# Mutating a minibinder against an NmrA-like protein

The target is an NmrA-like family protein from Kriegella aquimaris: MENYSRSKDTPTTYVHAAFHFENFLSFFPPMKLEDGTYGFGFPQGNTPLAALAIADLGGIVNAIFSNPSVYIGKLKGAVAEDLEPAKYAEIITRVLGKTIHYNHISREFFASLGFPGAEDLATQFTCNRLHILERKADLKSSHEMYPEIKGFEQWLTENKAAFAPFFQEQLTSKV

The starting binder has 64 residues: QRRIPFLGFNFTLKVSILPDGRRRLRIETPDGSVEVDLSNAPAGTVVLVDADGREYRIRFRPRQ

The two are predicted to dock like this:
Amino acid sequence: MENYSRSKDTPTTYVHAAFHFENFLSFFPPMKLEDGTYGFGFPQGNTPLAALAIADLGGIVNAIFSNPSVYIGKLKGAVAEDLEPAKYAEIITRVLGKTIHYNHISREFFASLGFPGAEDLATQFTCNRLHILERKADLKSSHEMYPEIKGFEQWLTENKAAFAPFFQEQLTSKV
Amino acid sequence: QRRIPFLGFNFTLKVSILPDGRRRLRIETPDGSVEVDLSNAPAGTVVLVDADGREYRIRFRPRQ
């Protein structure tokens, strides 16, 4: 990655957006397993997964524009929730009323799945595990900057109806 | 509205105030980037679109 110089003095704040809750509706929906339960899998192990609702990024950006002298020259992680993947699955299970498991799969296996972007997504999980260094501070400050930011359970409750198609019988044939 | 093809979830927003007071947002993803001027829009929206055509809206309020 090129190390960009700020010698031109454009007042800039850098915001890292991590995993977003909406991925549970798109890239990683609950899939029915052979035993009748549901699951999702990706190469995160038991490492906390820093996440937010992507729609809440607007509130973070608005907070920066409201207080530019506070944020100029800073790198800010946008994080509403930072839970182990199994904890996300527990929340999904409780809110949706279906048993959902998180399954770790290796980075190598995930990258080898052959769909467009598999290697890039594998790298993004590595980044979420290893390269979000100020996670506790970012979690706290994200909630301070934008008090309306949604935690995962709140977001999930508000989006519960969007998950309904994943629990219909015709989805059980996808392995 | 600006549309960016989107595959993945890590991206960087560069939030800048230009010398003339304009508010600039640059969104960088693995699949592309866009710059948006947020100074004068009643509500700015950037739409990320994944490989399946799903839309994810980032909404910004104008500042008074």

The binder's second strand pairs, backbone to backbone, with the target at Pro11, Thr13, Val15 and Ala17. Alongside lies a hydrophobic helical surface formed by target Ile54, Leu57, Val61, Ile64 and Phe65, while a binder loop reaches a patch around target Phe19, Leu121, Gln124 and Phe125.

No binding has been measured; all structures and outcomes here are computed predictions. Each design is compared with the baseline, the best design so far.

## F9M, V15L and P30R

Q: Should the design with F9M, V15L and P30R bind worse than the starting binder?

A: No, it is predicted to bind better. In the binder's loops, Arg30 forms a salt bridge with target Asp120, which proline only grazed, and flexible Met9 keeps phenylalanine's partners except target Asn23. Binder Leu15, on strand 2, covers target Val61, Ile64 and Phe65 as valine did. The charge pair plausibly helps, as may new hydrogen bonds from binder Gly8 and Asn10, but no mutation is tested alone. All three enter the baseline.

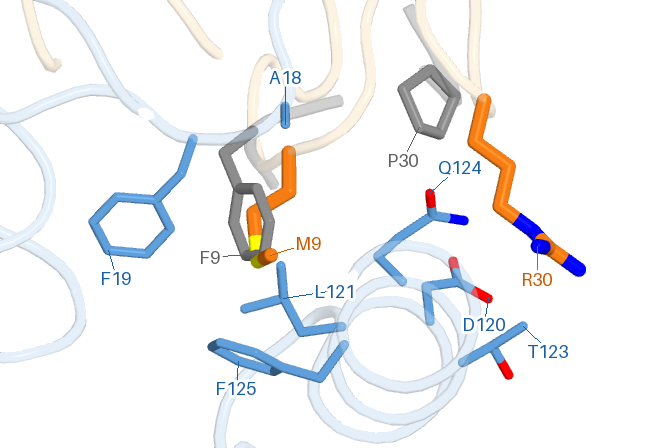
F9M and P30R near target Phe19, Asp120 and Phe125, with old side chains gray, new ones orange and target residues blue. Here and below, any dashes link polar atoms that lie close in one sampled model; some don't hold up in repeat predictions, and the text doesn't count them.

## L13H, R59L and F60Y

Q: Do L13H, R59L and F60Y weaken binding?

A: No, predicted binding looks about the same, though the pose differs. Binder His13 loses leucine's backbone bond to target Val15 and its contact with Leu57. On binder strand 6, Tyr60 meets target Phe65 instead of Gly58 and Val61, and Leu59, replacing a marginally engaged arginine, reaches target Thr10. The new arrangement may offset the losses. The baseline stays.

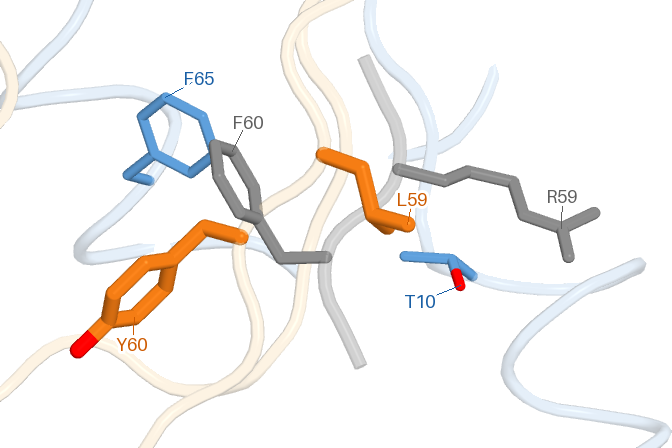
F60Y and R59L near target Thr10 and Phe65, with the old binder overlaid on the new pose.

## N10M and I17V

Q: Summarise the binding consequence of N10M with I17V.

A: Reduced predicted binding. Binder Asn10 hydrogen-bonds from its loop to target His16, Ala17, Ala18 and Gln124; methionine lies against the same area but keeps only a backbone bond to Gln124. Binder Val17 still pairs with target Pro11, yet the shorter side chain loses target Phe65 and Pro68. Either loss could matter, and neither mutation is kept.

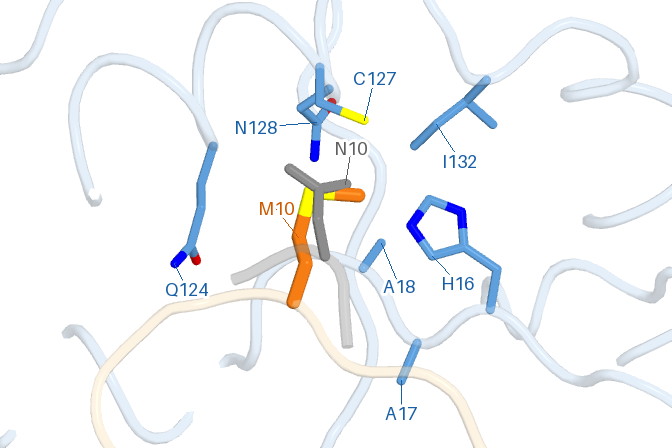
N10M beside target His16, Ala18 and Gln124.

## K14R, I17R and R23K

Q: Should the K14R, I17R and R23K design bind worse than the baseline?

A: Yes, it is predicted to bind far worse, with no reliable pose. In the baseline, binder Lys14 rests on target Tyr14, and binder Ile17 and Arg23 both touch target Phe65. Putting a charge at hydrophobic position 17 is the most drastic change and a likely culprit, though the milder swaps may contribute.

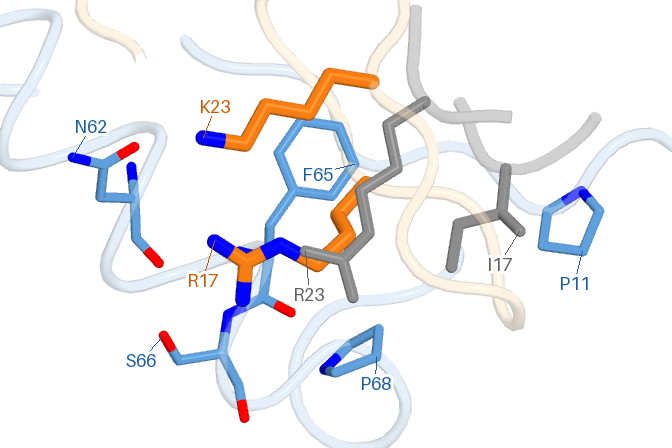
I17R and R23K placed on the earlier pose, near target Pro11, Phe65 and Pro68.

## F11I and K14E

Q: Do F11I and K14E weaken binding?

A: No, they are predicted to strengthen it. Both sit on binder strand 2. Ile11 keeps the backbone bond to target Ala17 and the contacts with His20 and Leu57, while its packing moves from Ala17 to Ile54. Binder Glu14 touches target Thr12 as well as lysine's partner, Tyr14. Binder Leu13 and Leu25 also gain hydrophobic contacts, so a branched, strand-favoring isoleucine may help the sheet settle, although the credit cannot be divided. Both mutations are carried forward.

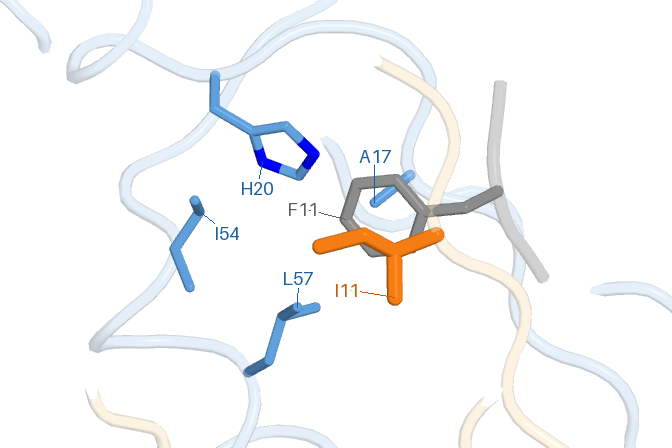
F11I among target Ala17, His20, Ile54 and Leu57.

## F6Q and P62V

Q: Summarise the effect of F6Q with P62V on binding.

A: Greatly reduced predicted binding, with no dependable placement of the binder. In the baseline's loops, Phe6 lies against target Ile54, while binder Pro62 has no lasting contact. Polar glutamine may cover that hydrophobic spot poorly, but this design cannot separate the mutations. The baseline stands.

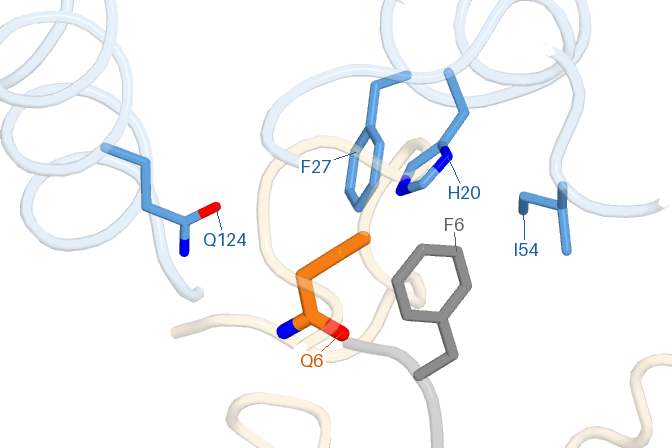
F6Q placed on the earlier pose, near target His20, Phe27 and Ile54.

## F6Q, T45E and D52F

Q: Should F6Q, T45E and D52F together bind worse than the baseline?

A: Yes, the prediction is worse, in a different pose. Binder residue 6 leaves target Ile54 for Ala18. Two previously unengaged binder positions join in: Glu45 on strand 5 pairs with target Pro11 and Thr13, and loop residue Phe52 meets target Asp120, Leu121 and Gln124. These contacts apparently fail to repay the rearrangement, and the design is dropped.

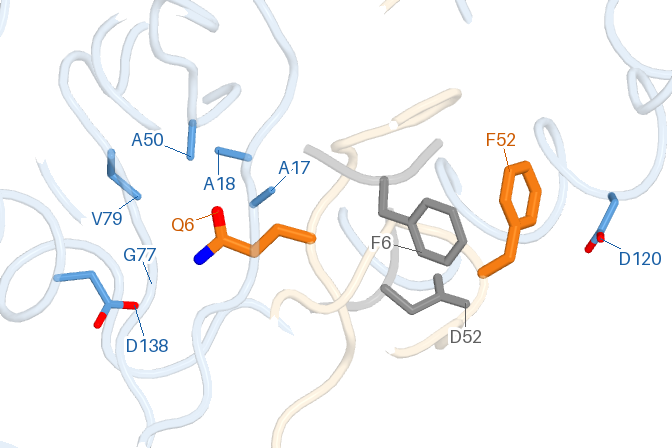
F6Q and D52F near target Ala18 and Asp120, with the old binder overlaid on the new pose.

## L15Y and R23Y

Q: Do L15Y and R23Y weaken binding?

A: Yes, predicted binding falls sharply and the pose shifts. Binder position 15 loses its backbone bond to target Thr13 and its seat on Val61, Ile64 and Phe65. Position 23, on binder strand 3, loses both packing and a hydrogen bond to target Phe65. Tyrosine may be too bulky for leucine's place, a poor substitute for arginine, or both.

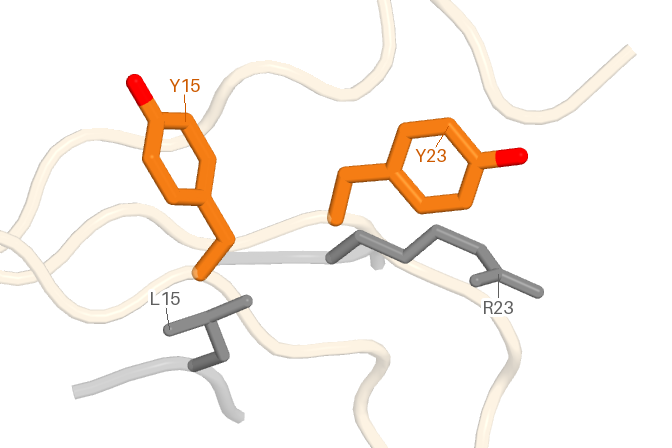
L15Y and R23Y, with the old binder overlaid on the new pose.

## L13F and F60L

Q: Summarise the binding consequence of L13F with F60L.

A: Much weaker predicted binding, in another pose. Binder Phe13 loses leucine's backbone pairing and packing with target Val15, and binder residue 60 moves from target Gly58 and Val61 to Phe65. Both mutations preserve hydrophobicity, which suggests that shape matters too. Neither is kept.

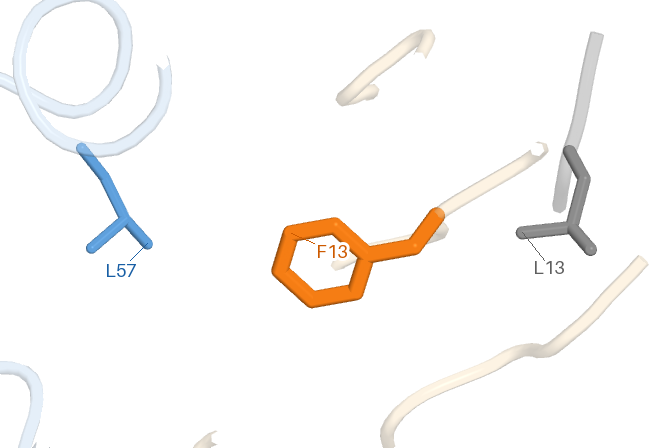
L13F near target Leu57, with the old binder overlaid on the new pose.

## M9R and D37E

Q: Should the M9R and D37E design bind worse than the baseline?

A: Yes, it is expected to bind far worse, and no trustworthy pose emerges. Binder Met9 nestles among target Phe19, Leu121, Gln124 and Phe125, a largely nonpolar patch where burying arginine would probably be costly. D37E, a conservative change on strand 4 with no stable target contact to lose, is the less likely cause.

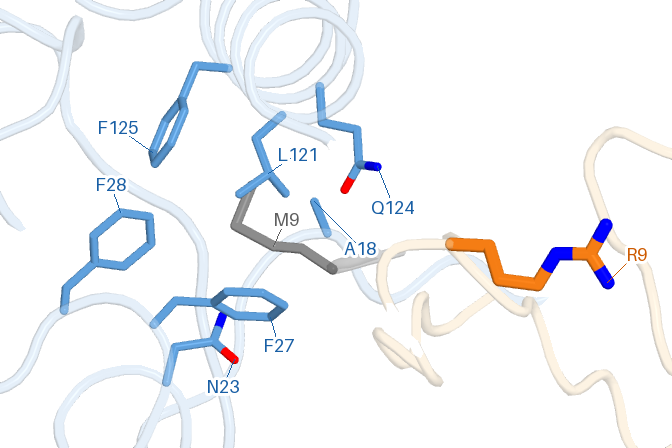
M9R placed on the earlier pose, near target Phe27, Leu121 and Phe125.

## I4L, R23Y and D52F

Q: Do I4L, R23Y and D52F weaken binding?

A: Yes, severely in the prediction, and the binder docks differently. Binder Tyr23 loses arginine's hold on target Phe65. From formerly unengaged positions, Leu4 on binder strand 1 reaches target His16, Gly77 and Ile132, and binder Phe52 reaches target Asp120, Thr123 and Gln124. Fresh contacts alone do not make a better interface, and the baseline stays.

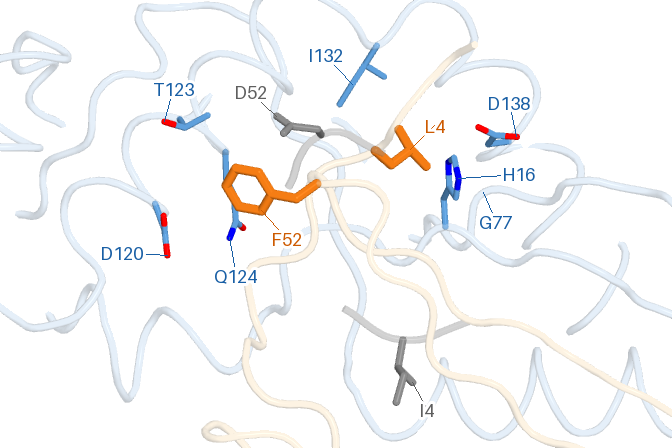
I4L and D52F near target His16, Asp120 and Gln124, with the old binder overlaid on the new pose.

## S39D and P62V

Q: Summarise what S39D with P62V does to binding.

A: Enhanced predicted binding. Binder Val62 now leans on target Phe65, where proline made no stable contact, although binder Arg23 loses its hydrogen bond to that residue. Binder loop position 39 stays off the target, so contacts explain no role for it. Added hydrophobic cover is a plausible cause, which also points to F6Q as the liability in its earlier pairing with P62V. Both S39D and P62V join the baseline.

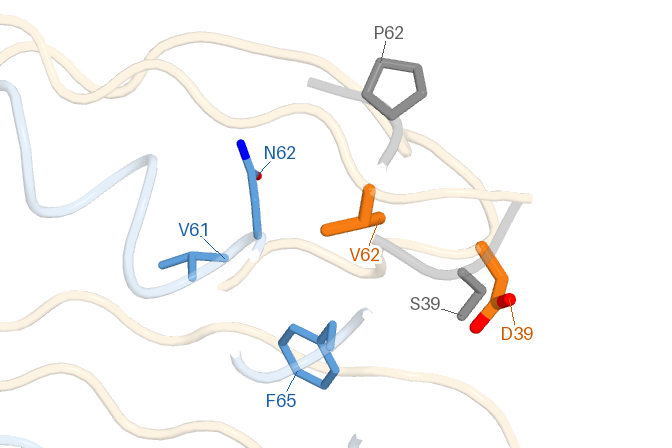
P62V and S39D with target Val61, Asn62 and Phe65, the old binder overlaid on the new pose.

## R23Y and D52F

Q: Should the R23Y and D52F design bind worse than the baseline?

A: Yes, it is modelled as far worse, in a different pose. Binder position 23 again loses target Phe65, while binder Phe52 finds target Thr123, Gln124 and Cys127, which aspartate left alone. An exposed phenylalanine may encourage a competing arrangement. Every design containing either mutation fares worse, but neither is tested alone.

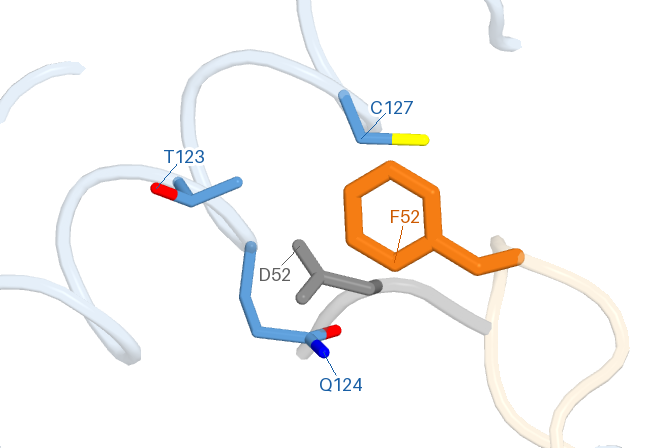
D52F near target Thr123, Gln124 and Cys127, with the old binder overlaid on the new pose.

## I17S and Y56Q

Q: Do I17S and Y56Q weaken binding?

A: Yes, predicted binding is far weaker and the pose is uncertain. In the baseline, binder Ile17 covers target Phe65 and Pro68, and Tyr56 on binder strand 6 covers target Glu22 and Ile54. Smaller polar side chains probably strip packing from both ends of the helical surface.

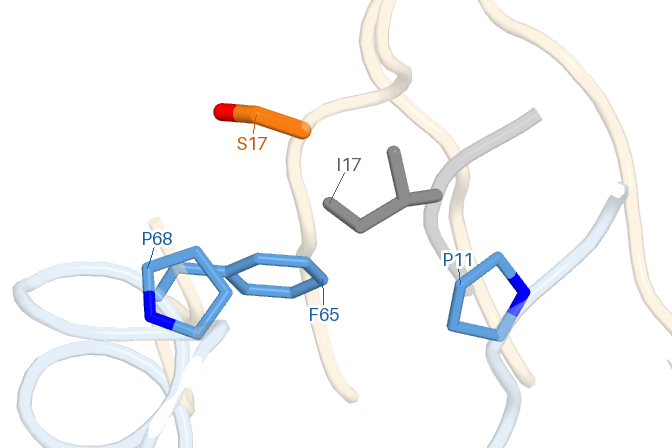
I17S placed on the earlier pose, near target Pro11, Phe65 and Pro68.

## L13Y and L15H

Q: Summarise the binding consequence of L13Y with L15H.

A: Sharply reduced predicted binding, without a credible pose. The binder's two leucines pair with the target strand while pressing their side chains onto target Val15, Leu57, Val61, Ile64 and Phe65. Rigid rings bearing polar groups probably fit that nonpolar space poorly.

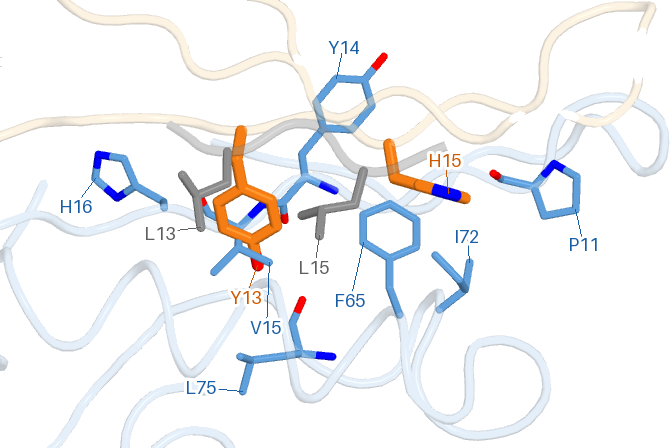
L13Y and L15H placed on the earlier pose, near target Tyr14, Val15 and Phe65.

## D50Q and R61N

Q: Should the D50Q and R61N design bind worse than the baseline?

A: Yes, far worse by prediction. Binder position 50, on strand 5, loses a glancing contact with target Ser26, and position 61, on strand 6, loses its backbone hydrogen bond to target Asn62. The pose shifts, pulling binder Phe6 off target Ile54. The small local losses do not readily explain so large a drop.

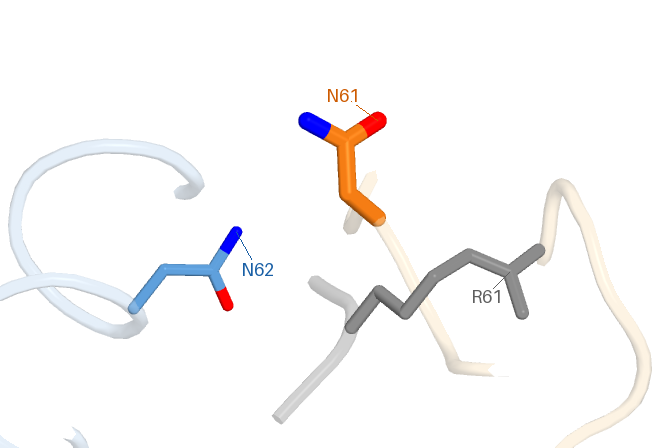
R61N beside target Asn62.

## L13M and L15Q

Q: Do L13M and L15Q weaken binding?

A: Yes, computed binding drops steeply, with no settled pose. Methionine remains hydrophobic where binder Leu13 meets target Val15 and Leu57, but glutamine brings a polar amide to binder Leu15's place against target Val61, Ile64 and Phe65. L15Q is thus the stronger suspect, on chemistry alone.

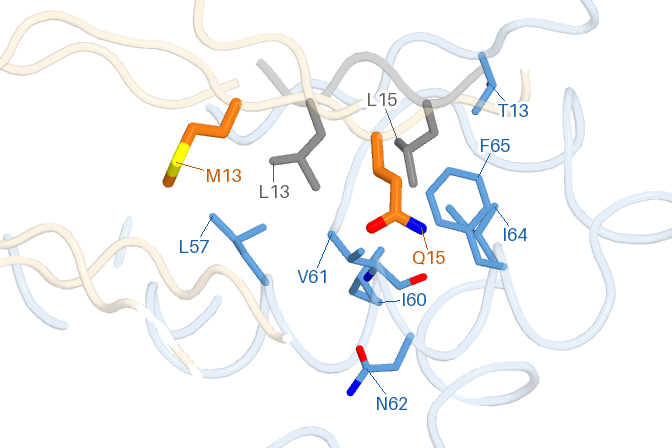
L15Q and L13M placed on the earlier pose, near target Leu57, Val61 and Phe65.

## R30D, F60H and R61F

Q: Summarise the effect of R30D, F60H and R61F on binding.

A: Greatly reduced predicted binding, with a shifted pose. Binder Asp30 loses the salt bridge to target Asp120 and may repel it. Binder His60 leaves target Val61 for Phe65, and binder Phe61 gives up the bond to target Asn62, merely brushing Arg6. Any of these could contribute, and none is kept.

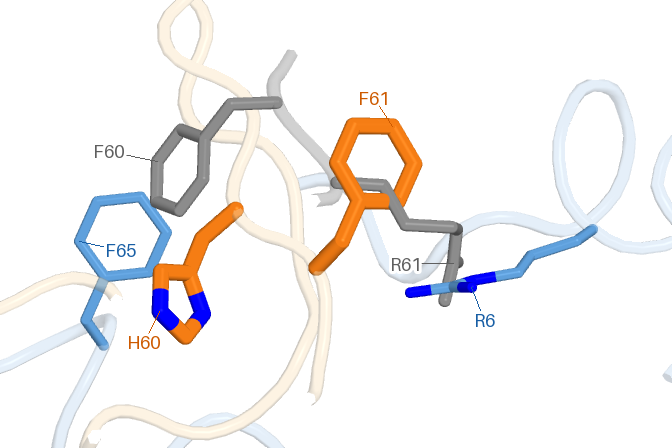
F60H and R61F near target Arg6 and Phe65, with the old binder overlaid on the new pose.

## What the target wants

The best design carries F9M, F11I, K14E, V15L, P30R, S39D and P62V. It has a confidently modelled interface and is predicted to bind far better than the start.

Its sequence is: QRRIPFLGMNITLELSILPDGRRRLRIETRDGSVEVDLDNAPAGTVVLVDADGREYRIRFRVRQ

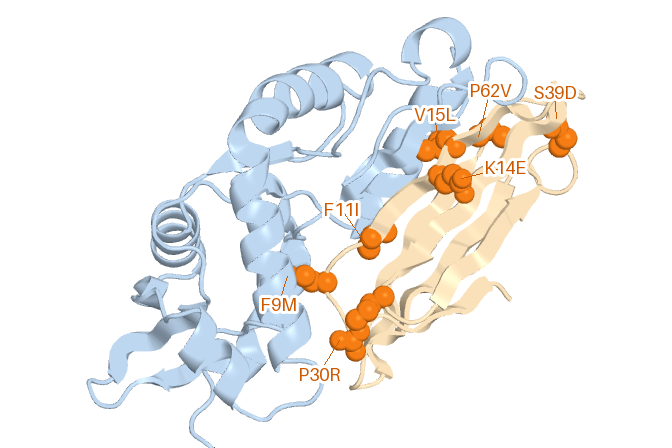
The final complex, with the target pale blue, the binder pale orange and side chains that differ from the start as orange spheres.

The predictions favor a binder strand paired with target residues 11 to 17, presenting aliphatic Ile11, Leu13, Leu15 and Ile17 to the neighboring hydrophobic surface. Around it, binder Phe6, Tyr56 and Ile58 cover target Ile54, binder Phe60 covers target Val61, and binder Arg23 and Val62 flank target Phe65. In the binder's loops, they favor a hydrophobic residue at 9, a hydrogen-bonding asparagine at 10 and a positive charge at 30, opposite target Asp120.

They generally disfavor charged or polar replacements at the hydrophobic positions, rings at binder positions 13 and 15, and designs containing R23Y or D52F. One design with His13 holds level in another pose, and all mutations come in groups, so the preference at any single position remains an inference.